# Minibinder variants against Holliday junction resolvase

The starting design was an 84-residue helical minibinder that sat against Holliday junction resolvase, an enzyme that cuts four-way DNA junctions, mainly through its first two helices.

Target sequence: MKFVIEGRLDGLNTYTGACRANRYGANAMKRKNEAKVIEGIKQAGLKKVEEYPLRLYIVWYEPNKRRDIDNITFATKFIQDALVKSGILKDDSQKYIVGLSHQVTVDQKNPRIEVELRTTE

Starting binder sequence: GKIMEEFKEKILEIIIDYLKNDEPVETLIDDVKDVVAEMVDYLDKDIAGEFIEELSDAAIKKSGFDELKYVLEKYIKKFEEALQ

In silico complex, binder last:
């Protein structure tokens, strides 16, 4: 099953900066990013996953090459938390998600994140 | 000093690429925010917020390089003054 998040999510630099400012600002940022993920989940009409474990395959379409890959892919935290919070996943521990695959590429005119959940078999 | 020169250089590179590649204003501001967040320990928080807002306003108005650079240099001076 697949879904798309339009635009970009905040990366590691932004998250650590918010945490240093205060804990309440970091929570607001987390909720904002999770809401973007939940919107993509809703638009795709995803249903609760019944078969585990899964691997996540994520393609990050960035508008340029400016952000480092580790900065970008930190946002997987928001994706996993939103999948659990929305009821698509039961939980995101290693019992349920056993692998992550990332590819980062450029699409200047249509930045987005494509997420695929695959059973391990 | 050296930290403020590094900040200025990073933001200038973003502005140049934004204009050269015809990037959306949202991309410019997101990437500027990323640099500000990376350097949060060296920048006055309130001045940084004002910088981002004024840069965004100038970019929305389709300002060219000279105007965007002027906004940056104005705020570099403010950041430096706040350190004293």
């Amino acid at each position: 099953m697949k879904f798309v998040i339009e635009g970009r999510l905040d990366g590691l630099n932004t998250y650590t900066g918010a945490c240093r400012a205060n804990r309440y600002g970091a929570n607001a940022m987390k909720r904002k990013n999770e809401a973007k993920v939940i919107e993509g989940i809703k638009q795709a009409g995803l249903k609760k996953v019944e078969e585990y474990p899964l691997r996540l395959y994520i393609v990050w379409y960035e508008p340029n090459k400016r952000r480092d890959i580790d900065n970008i892919t930190f946002a997987t935290k928001f994706i996993q938390d939103a999948l659990v919070k929305s009821g698509i996943l039961k939980d995101d521990s290693q019992k349920y998600i056993v692998g992550l695959s990332h590819q980062v590429t450029v699409d200047q005119k249509n930045p987005r994140i494509e997420v695929e959940l695959r059973t391990t078999e | 000093g050296k930290i403020m020169e590094e900040f200025k250089e990073k933001i200038l590179e973003i502005i140049i690429d934004y204009l050269k590649n015809d990037e959306p204003v949202e991309t410019l501001i997101d990437d500027v925010k990323d640099v500000v967040a990376e350097m949060v320990d060296y920048l006055d928080k309130d001045i940084a917020g004002e910088f981002i807002e004024e840069l965004s306003d100038a970019a929305i108005k389709k300002s060219g390089f000279d105007e965007l650079k002027y906004v940056l240099e104005k705020y570099i001076k403010k950041f430096e003054e706040a350190l004293q």

The binding face was largely acidic. Binder D17, E23 and D31 formed salt bridges with target R66, against which binder I14 and D31 also packed. D31 paired with target R8 as well, and both E23 and D31 hydrogen-bonded to target N64. Nearby, binder T27 rested on target P63, and binder N21 made a backbone hydrogen bond with target Q108. Further along helix 2, binder D34 hydrogen-bonded to target N13 and N71, while binder V40 and D41 met target R20.

All complexes described here were computer models, and the binding outcomes were predicted from them, not measured. Each variant was built on the best design so far, called the baseline, and compared with it.

Variant 1. Predicted affinity after I14D and E38Q stood about level with that of the baseline. In helix 1, D14 kept the isoleucine's packing against target R66 and added a salt bridge. In helix 2, Q38 packed on target N13, which the glutamate had only grazed. Since R66 already had several acidic partners, another may have had little to offer. Neither replacement was kept.

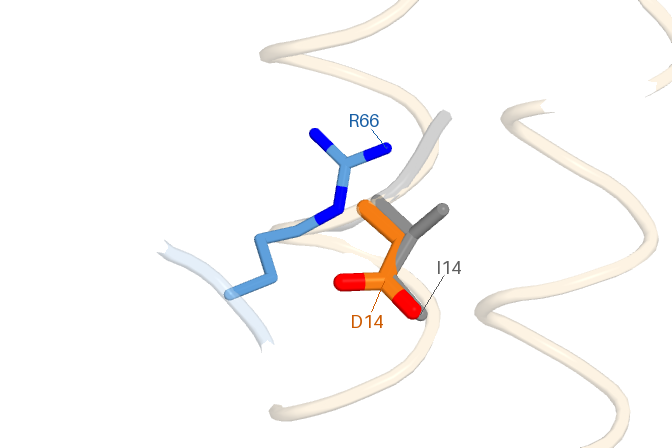
I14D beside target R66, with the old side chain in gray, the new one in orange and the target in blue. Throughout, dashed lines are the polar contacts of just the one model drawn; a bond that most other predictions lack is treated as absent in the text.

Variant 2. The E23D and D31K variant's modelled affinity probably sank below the baseline. No reliable pose emerged, so only the old contacts could be read. The replacements shortened the loop glutamate that had reached target N64 and R66, and reversed the charge of the helix 2 aspartate that had bridged target R8 and R66. A lysine between those arginines would be expected to repel both. The pair was dropped.

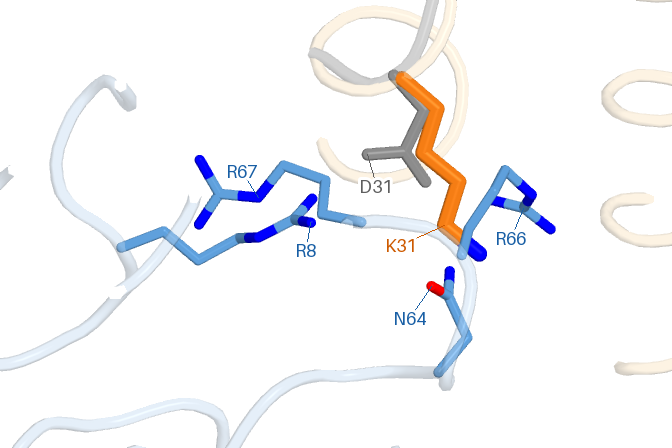
D31K with target R8, N64, R66 and R67, the variant laid onto the earlier design's pose.

Variant 3. The D31N and A37S variant of the binder was predicted to lose affinity. Its placement on the target was uncertain. Asparagine has about the shape of aspartate but no charge, so it could not have maintained the salt bridges to target R8 and R66. Serine added a hydroxyl further along helix 2, where A37 had lightly touched target N13, T14 and G17. Either could have been responsible, and neither was kept.

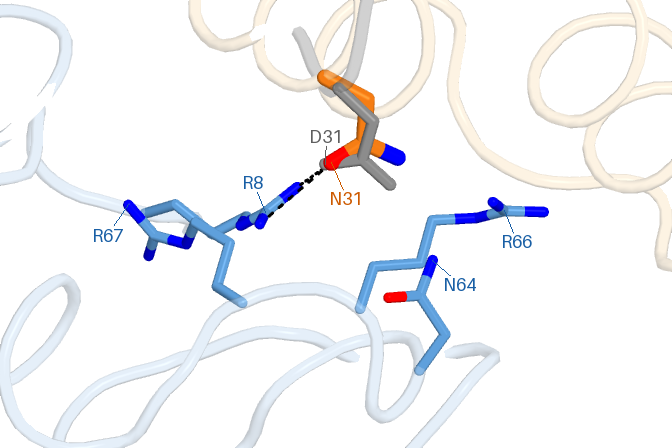
D31N with target R8, N64, R66 and R67.

Variant 4. With T27S and D34L, computed binding deteriorated relative to the baseline. The model did not settle on a dependable pose. Serine lacked the methyl group of T27, which had packed on target P63. D34 had packed against target N13 and R67 and hydrogen-bonded to N13 and N71. A leucine side chain cannot make such bonds and probably suited this polar patch poorly. Both replacements were discarded.

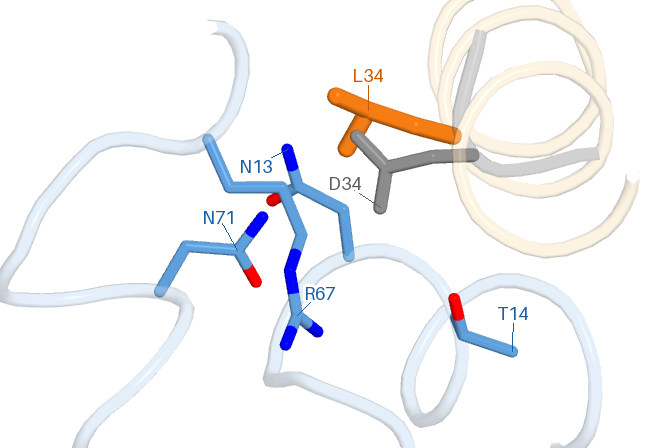
D34L with target N13, T14, R67 and N71.

Variant 5. The D30E and D31N replacements seemed to hurt predicted binding. Again there was no trustworthy pose. D30, in helix 2, had only brushed target R8, and glutamate preserved its charge, whereas N31 gave up the charge that had engaged target R8 and R66. Every variant that altered D31 had fared worse, which suggested a need for that carboxylate, although it was never replaced alone. The baseline stayed.

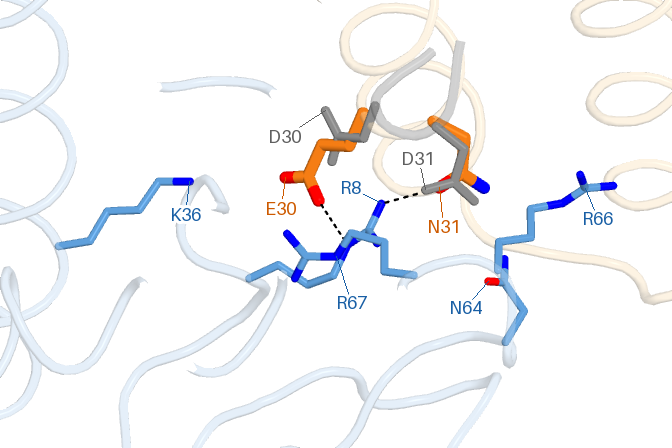
D31N and D30E with target R8, K36, N64, R66 and R67.

Variant 6. Expected affinity after D34H and A37P stood below that of the baseline. The binder could not be placed with confidence. Histidine put a bulkier, mostly neutral ring where aspartate had bonded to target N13 and N71. Proline, which has no backbone amide hydrogen, may have kinked helix 2 just where it passed target N13, T14 and G17. Neither was carried forward.

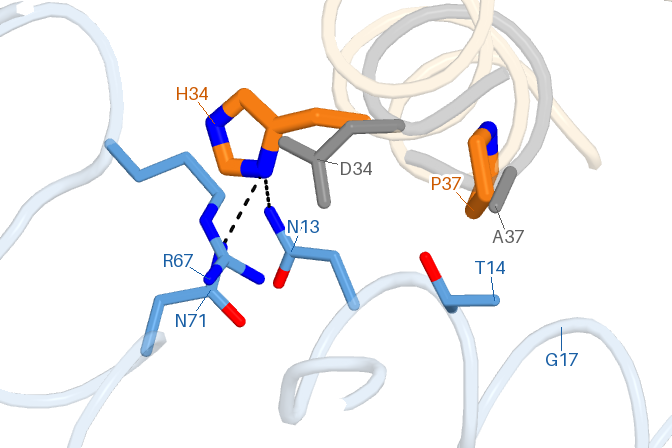
D34H and A37P with target N13, T14, G17, R67 and N71.

Variant 7. The E23D and D41Y variant's predicted affinity probably stayed level with the baseline. The shorter D23 let go of target N64 and R66 and hydrogen-bonded to target Q108 instead. Y41 traded a salt bridge with target R20 for packing against the same arginine. Both positions appeared to have some latitude, which pointed to D31K as the likelier problem in variant 2. The baseline was retained.

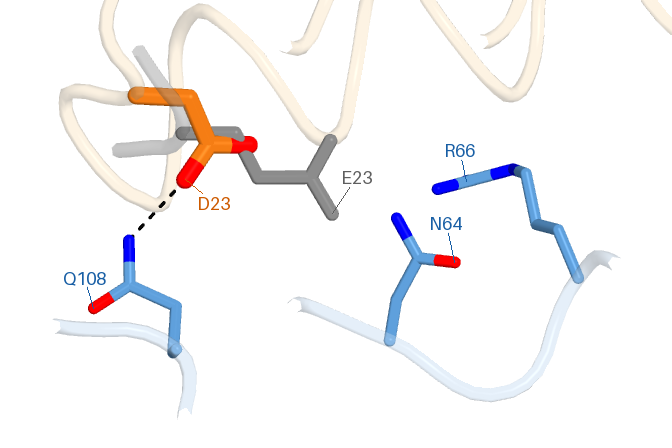
E23D with target N64, R66 and Q108.

Variant 8. The I16K and A37G variant of the binder gained a great deal of predicted affinity. Position 16, in helix 1, had no stable target contact as either residue, and G37 skimmed target N13, T14 and G17 much as alanine had. The new contacts arose elsewhere on helix 2. Binder D30 formed a salt bridge with target R8, though it also came near the like-charged target D10, and binder K33 paired with D10. Removing the methyl group at 37 may have let the helix settle more snugly, but a contribution from K16 could not be excluded. Both replacements entered the baseline.

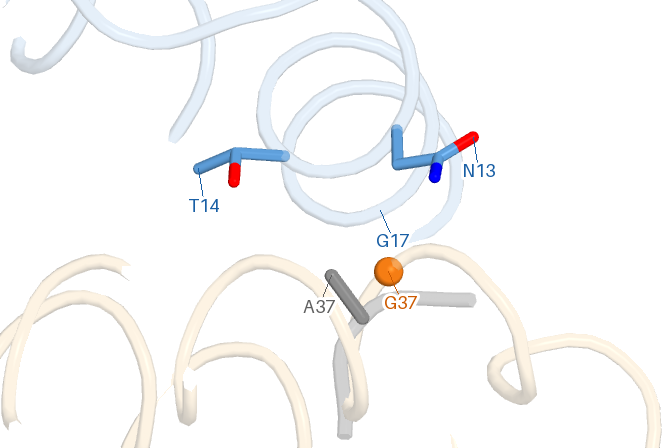
A37G with target N13, T14 and G17.

Variant 9. With T27D and K45E, modelled binding deteriorated sharply relative to the baseline. No convincing pose was found. Aspartate placed a charge where threonine had packed on the nonpolar ring of target P63, close to the binder's own acidic cluster. K45, in helix 3, had made only glancing contact with target R20 and A21. Extra negative charge was apparently not useful everywhere, even against an arginine-rich surface. Both were dropped.

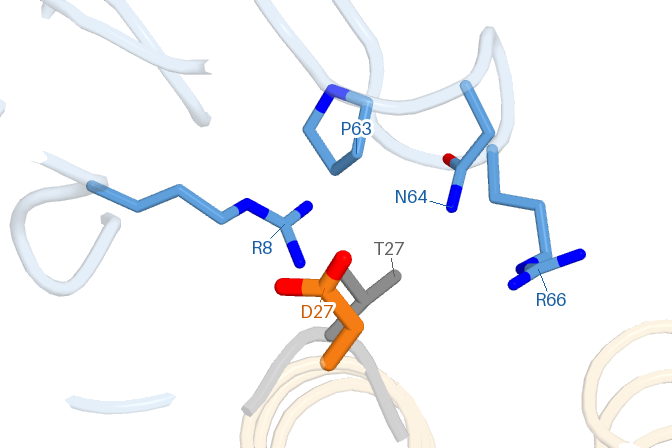
T27D with target R8, P63, N64 and R66.

Variant 10. The G1S and L83N replacements seemed to help computed binding. Position 1 was at the binder's N terminus and position 83 near the end of helix 4, and neither held a lasting contact with the target before or after. The contacts did not explain the gain. Both replacements were carried forward.

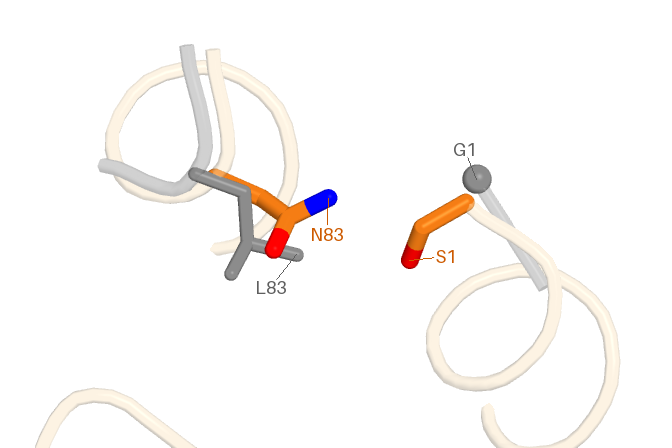
G1S and L83N, with the old binder laid onto the new pose and no target residue near enough to draw.

Variant 11. Predicted affinity after D17Y and Y18R stood far below that of the baseline. In helix 1, Y17 packed on target N64 in place of the aspartate's salt bridge to target R66, and R18 lost the tyrosine's light touch on R66. Binder E23 also lost its bridge to that arginine. Removing an acid and adding a base next door probably made the site much less welcoming to R66. Neither replacement was kept.

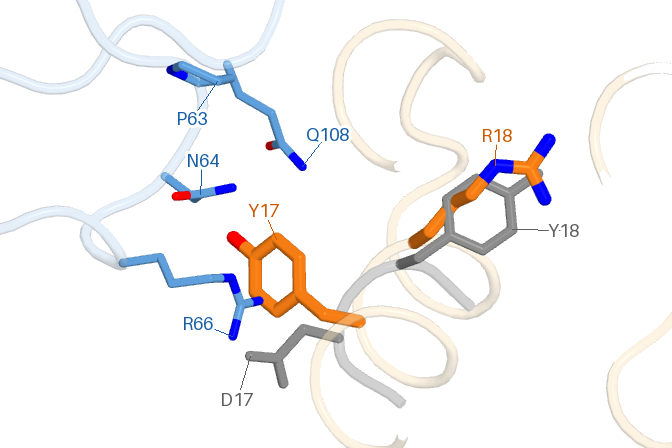
D17Y and Y18R with target P63, N64, R66 and Q108.

Variant 12. The M39F and I60E variant's modelled affinity probably rose above the baseline. Position 39, in helix 2, made no steady target contact as either residue, so any effect of phenylalanine was presumably within the binder. In helix 3, E60 just reached target K32, where isoleucine had made no regular contact. The opposite charges may have helped, but no salt bridge formed. Both replacements joined the baseline.

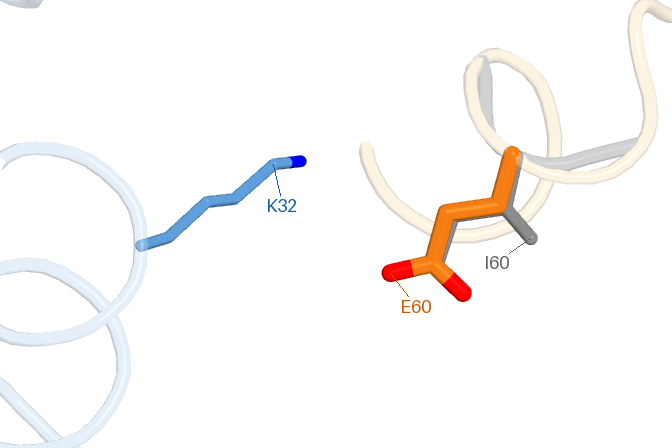
I60E with target K32.

Variant 13. The E5K and L19F variant of the binder was predicted to lose much of its affinity. Neither helix 1 position contacted the target steadily, before or after. Elsewhere, binder K33 came off target T14 and binder I52 came off target G17, while binder K45 began to pack on target A21. This suggested an indirect shift in how the binder sat. The pair was discarded.

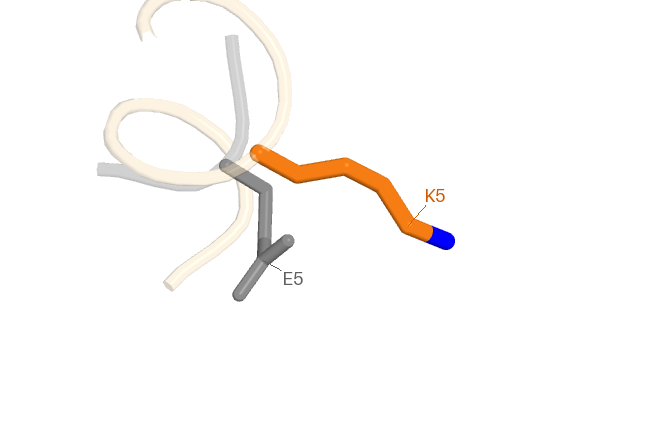
E5K, with no target residue close enough to be drawn.

Variant 14. With E5K and P24L, expected binding deteriorated greatly relative to the baseline. These positions, in helix 1 and the loop after it, also lay away from the target. The same shifts at binder K33, K45 and I52 recurred, and binder D30 lost its salt bridge to target R8. The repetition implicated E5K, perhaps through a less negative overall charge or altered helix packing, though it was never tested alone. The baseline stayed.

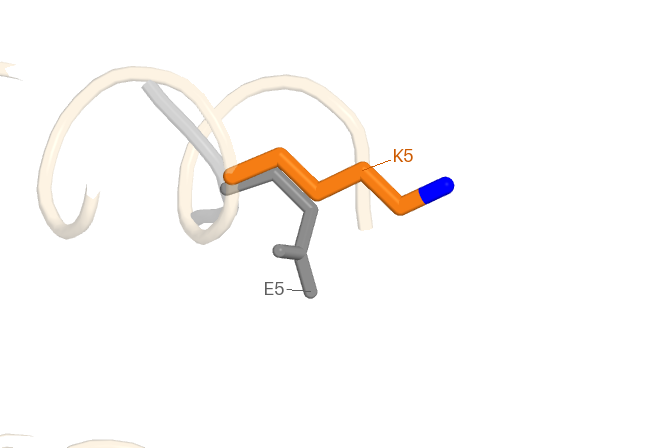
E5K, again with no target residue within drawing range.

Variant 15. The Y18L and D22A replacements seemed to help predicted binding. L18 grazed target R66 as tyrosine had, and A22, in the loop, made a slight new contact with target Q108. Binder E23 regained its hydrogen bond to target N64 and binder I52 packed on target N22, while D31 stopped packing on R66 but kept its salt bridge. A small reseating of the binder was a plausible explanation. Both replacements were carried forward.

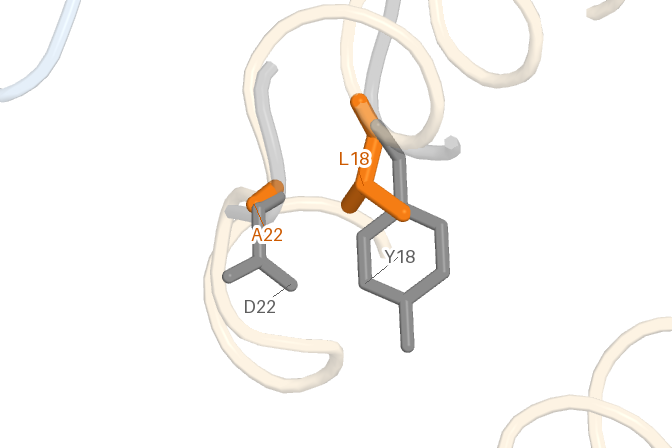
Y18L and D22A, with no target residue near enough to show.

Variant 16. Computed affinity after G37A and V40A stood far below that of the baseline. The restored alanine at 37 packed on target N13, whereas glycine had only skimmed N13, T16 and G17. V40 had packed on target G17 and R20, but A40 merely brushed R20. Binder D30 moved away from target R8 and D10, the backbone hydrogen bond to target Q108 passed from binder N21 to A22, and D31 packed on R66 again. Together with variant 8, this suggested that helix 2 fitted best with glycine at 37, although the lost valine packing could also have mattered. Neither replacement was kept.

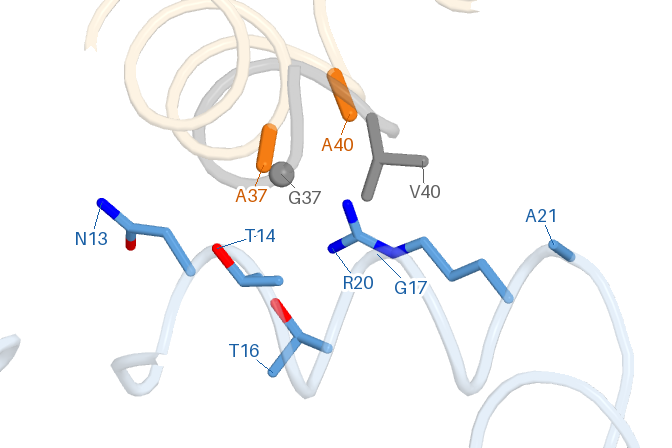
G37A and V40A with target N13, T14, T16, G17, R20 and A21.

The best design overall was variant 15, which was predicted to bind far better than the start and had a confidently modelled interface. It carried G1S, I16K, Y18L, D22A, A37G, M39F, I60E and L83N.

Final binder sequence: SKIMEEFKEKILEIIKDLLKNAEPVETLIDDVKDVVGEFVDYLDKDIAGEFIEELSDAAEKKSGFDELKYVLEKYIKKFEEANQ

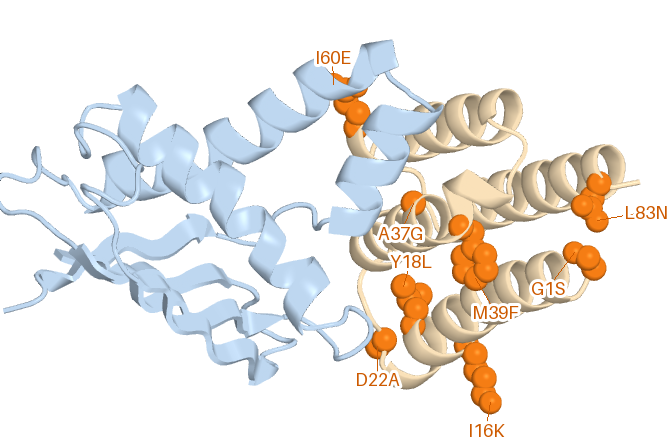
The whole final complex, with the target in pale blue, the binder in pale orange and the side chains that differ from the start as orange spheres.

The predictions favored a binder with well-placed acids facing the target's arginines: D17, E23 and D31 around target R66, and D30 and D31 at target R8. They also favored aspartate at 34 for hydrogen bonds to target N13 and N71. Beside the target helix bearing N13, G17 and R20, the preferred arrangement was glycine at 37, with hydrophobic V40 and I52 packing on target G17. Binder positions 14, 23, 38 and 41 appeared more tolerant.

The models argued against removing the charge at binder positions 17 or 31, putting a hydrophobic or bulky residue at 34, introducing an acid at 27 beside target P63, enlarging 37, trimming 40, or placing lysine at 5. Because every replacement was tested with a partner, these preferences remained inferences.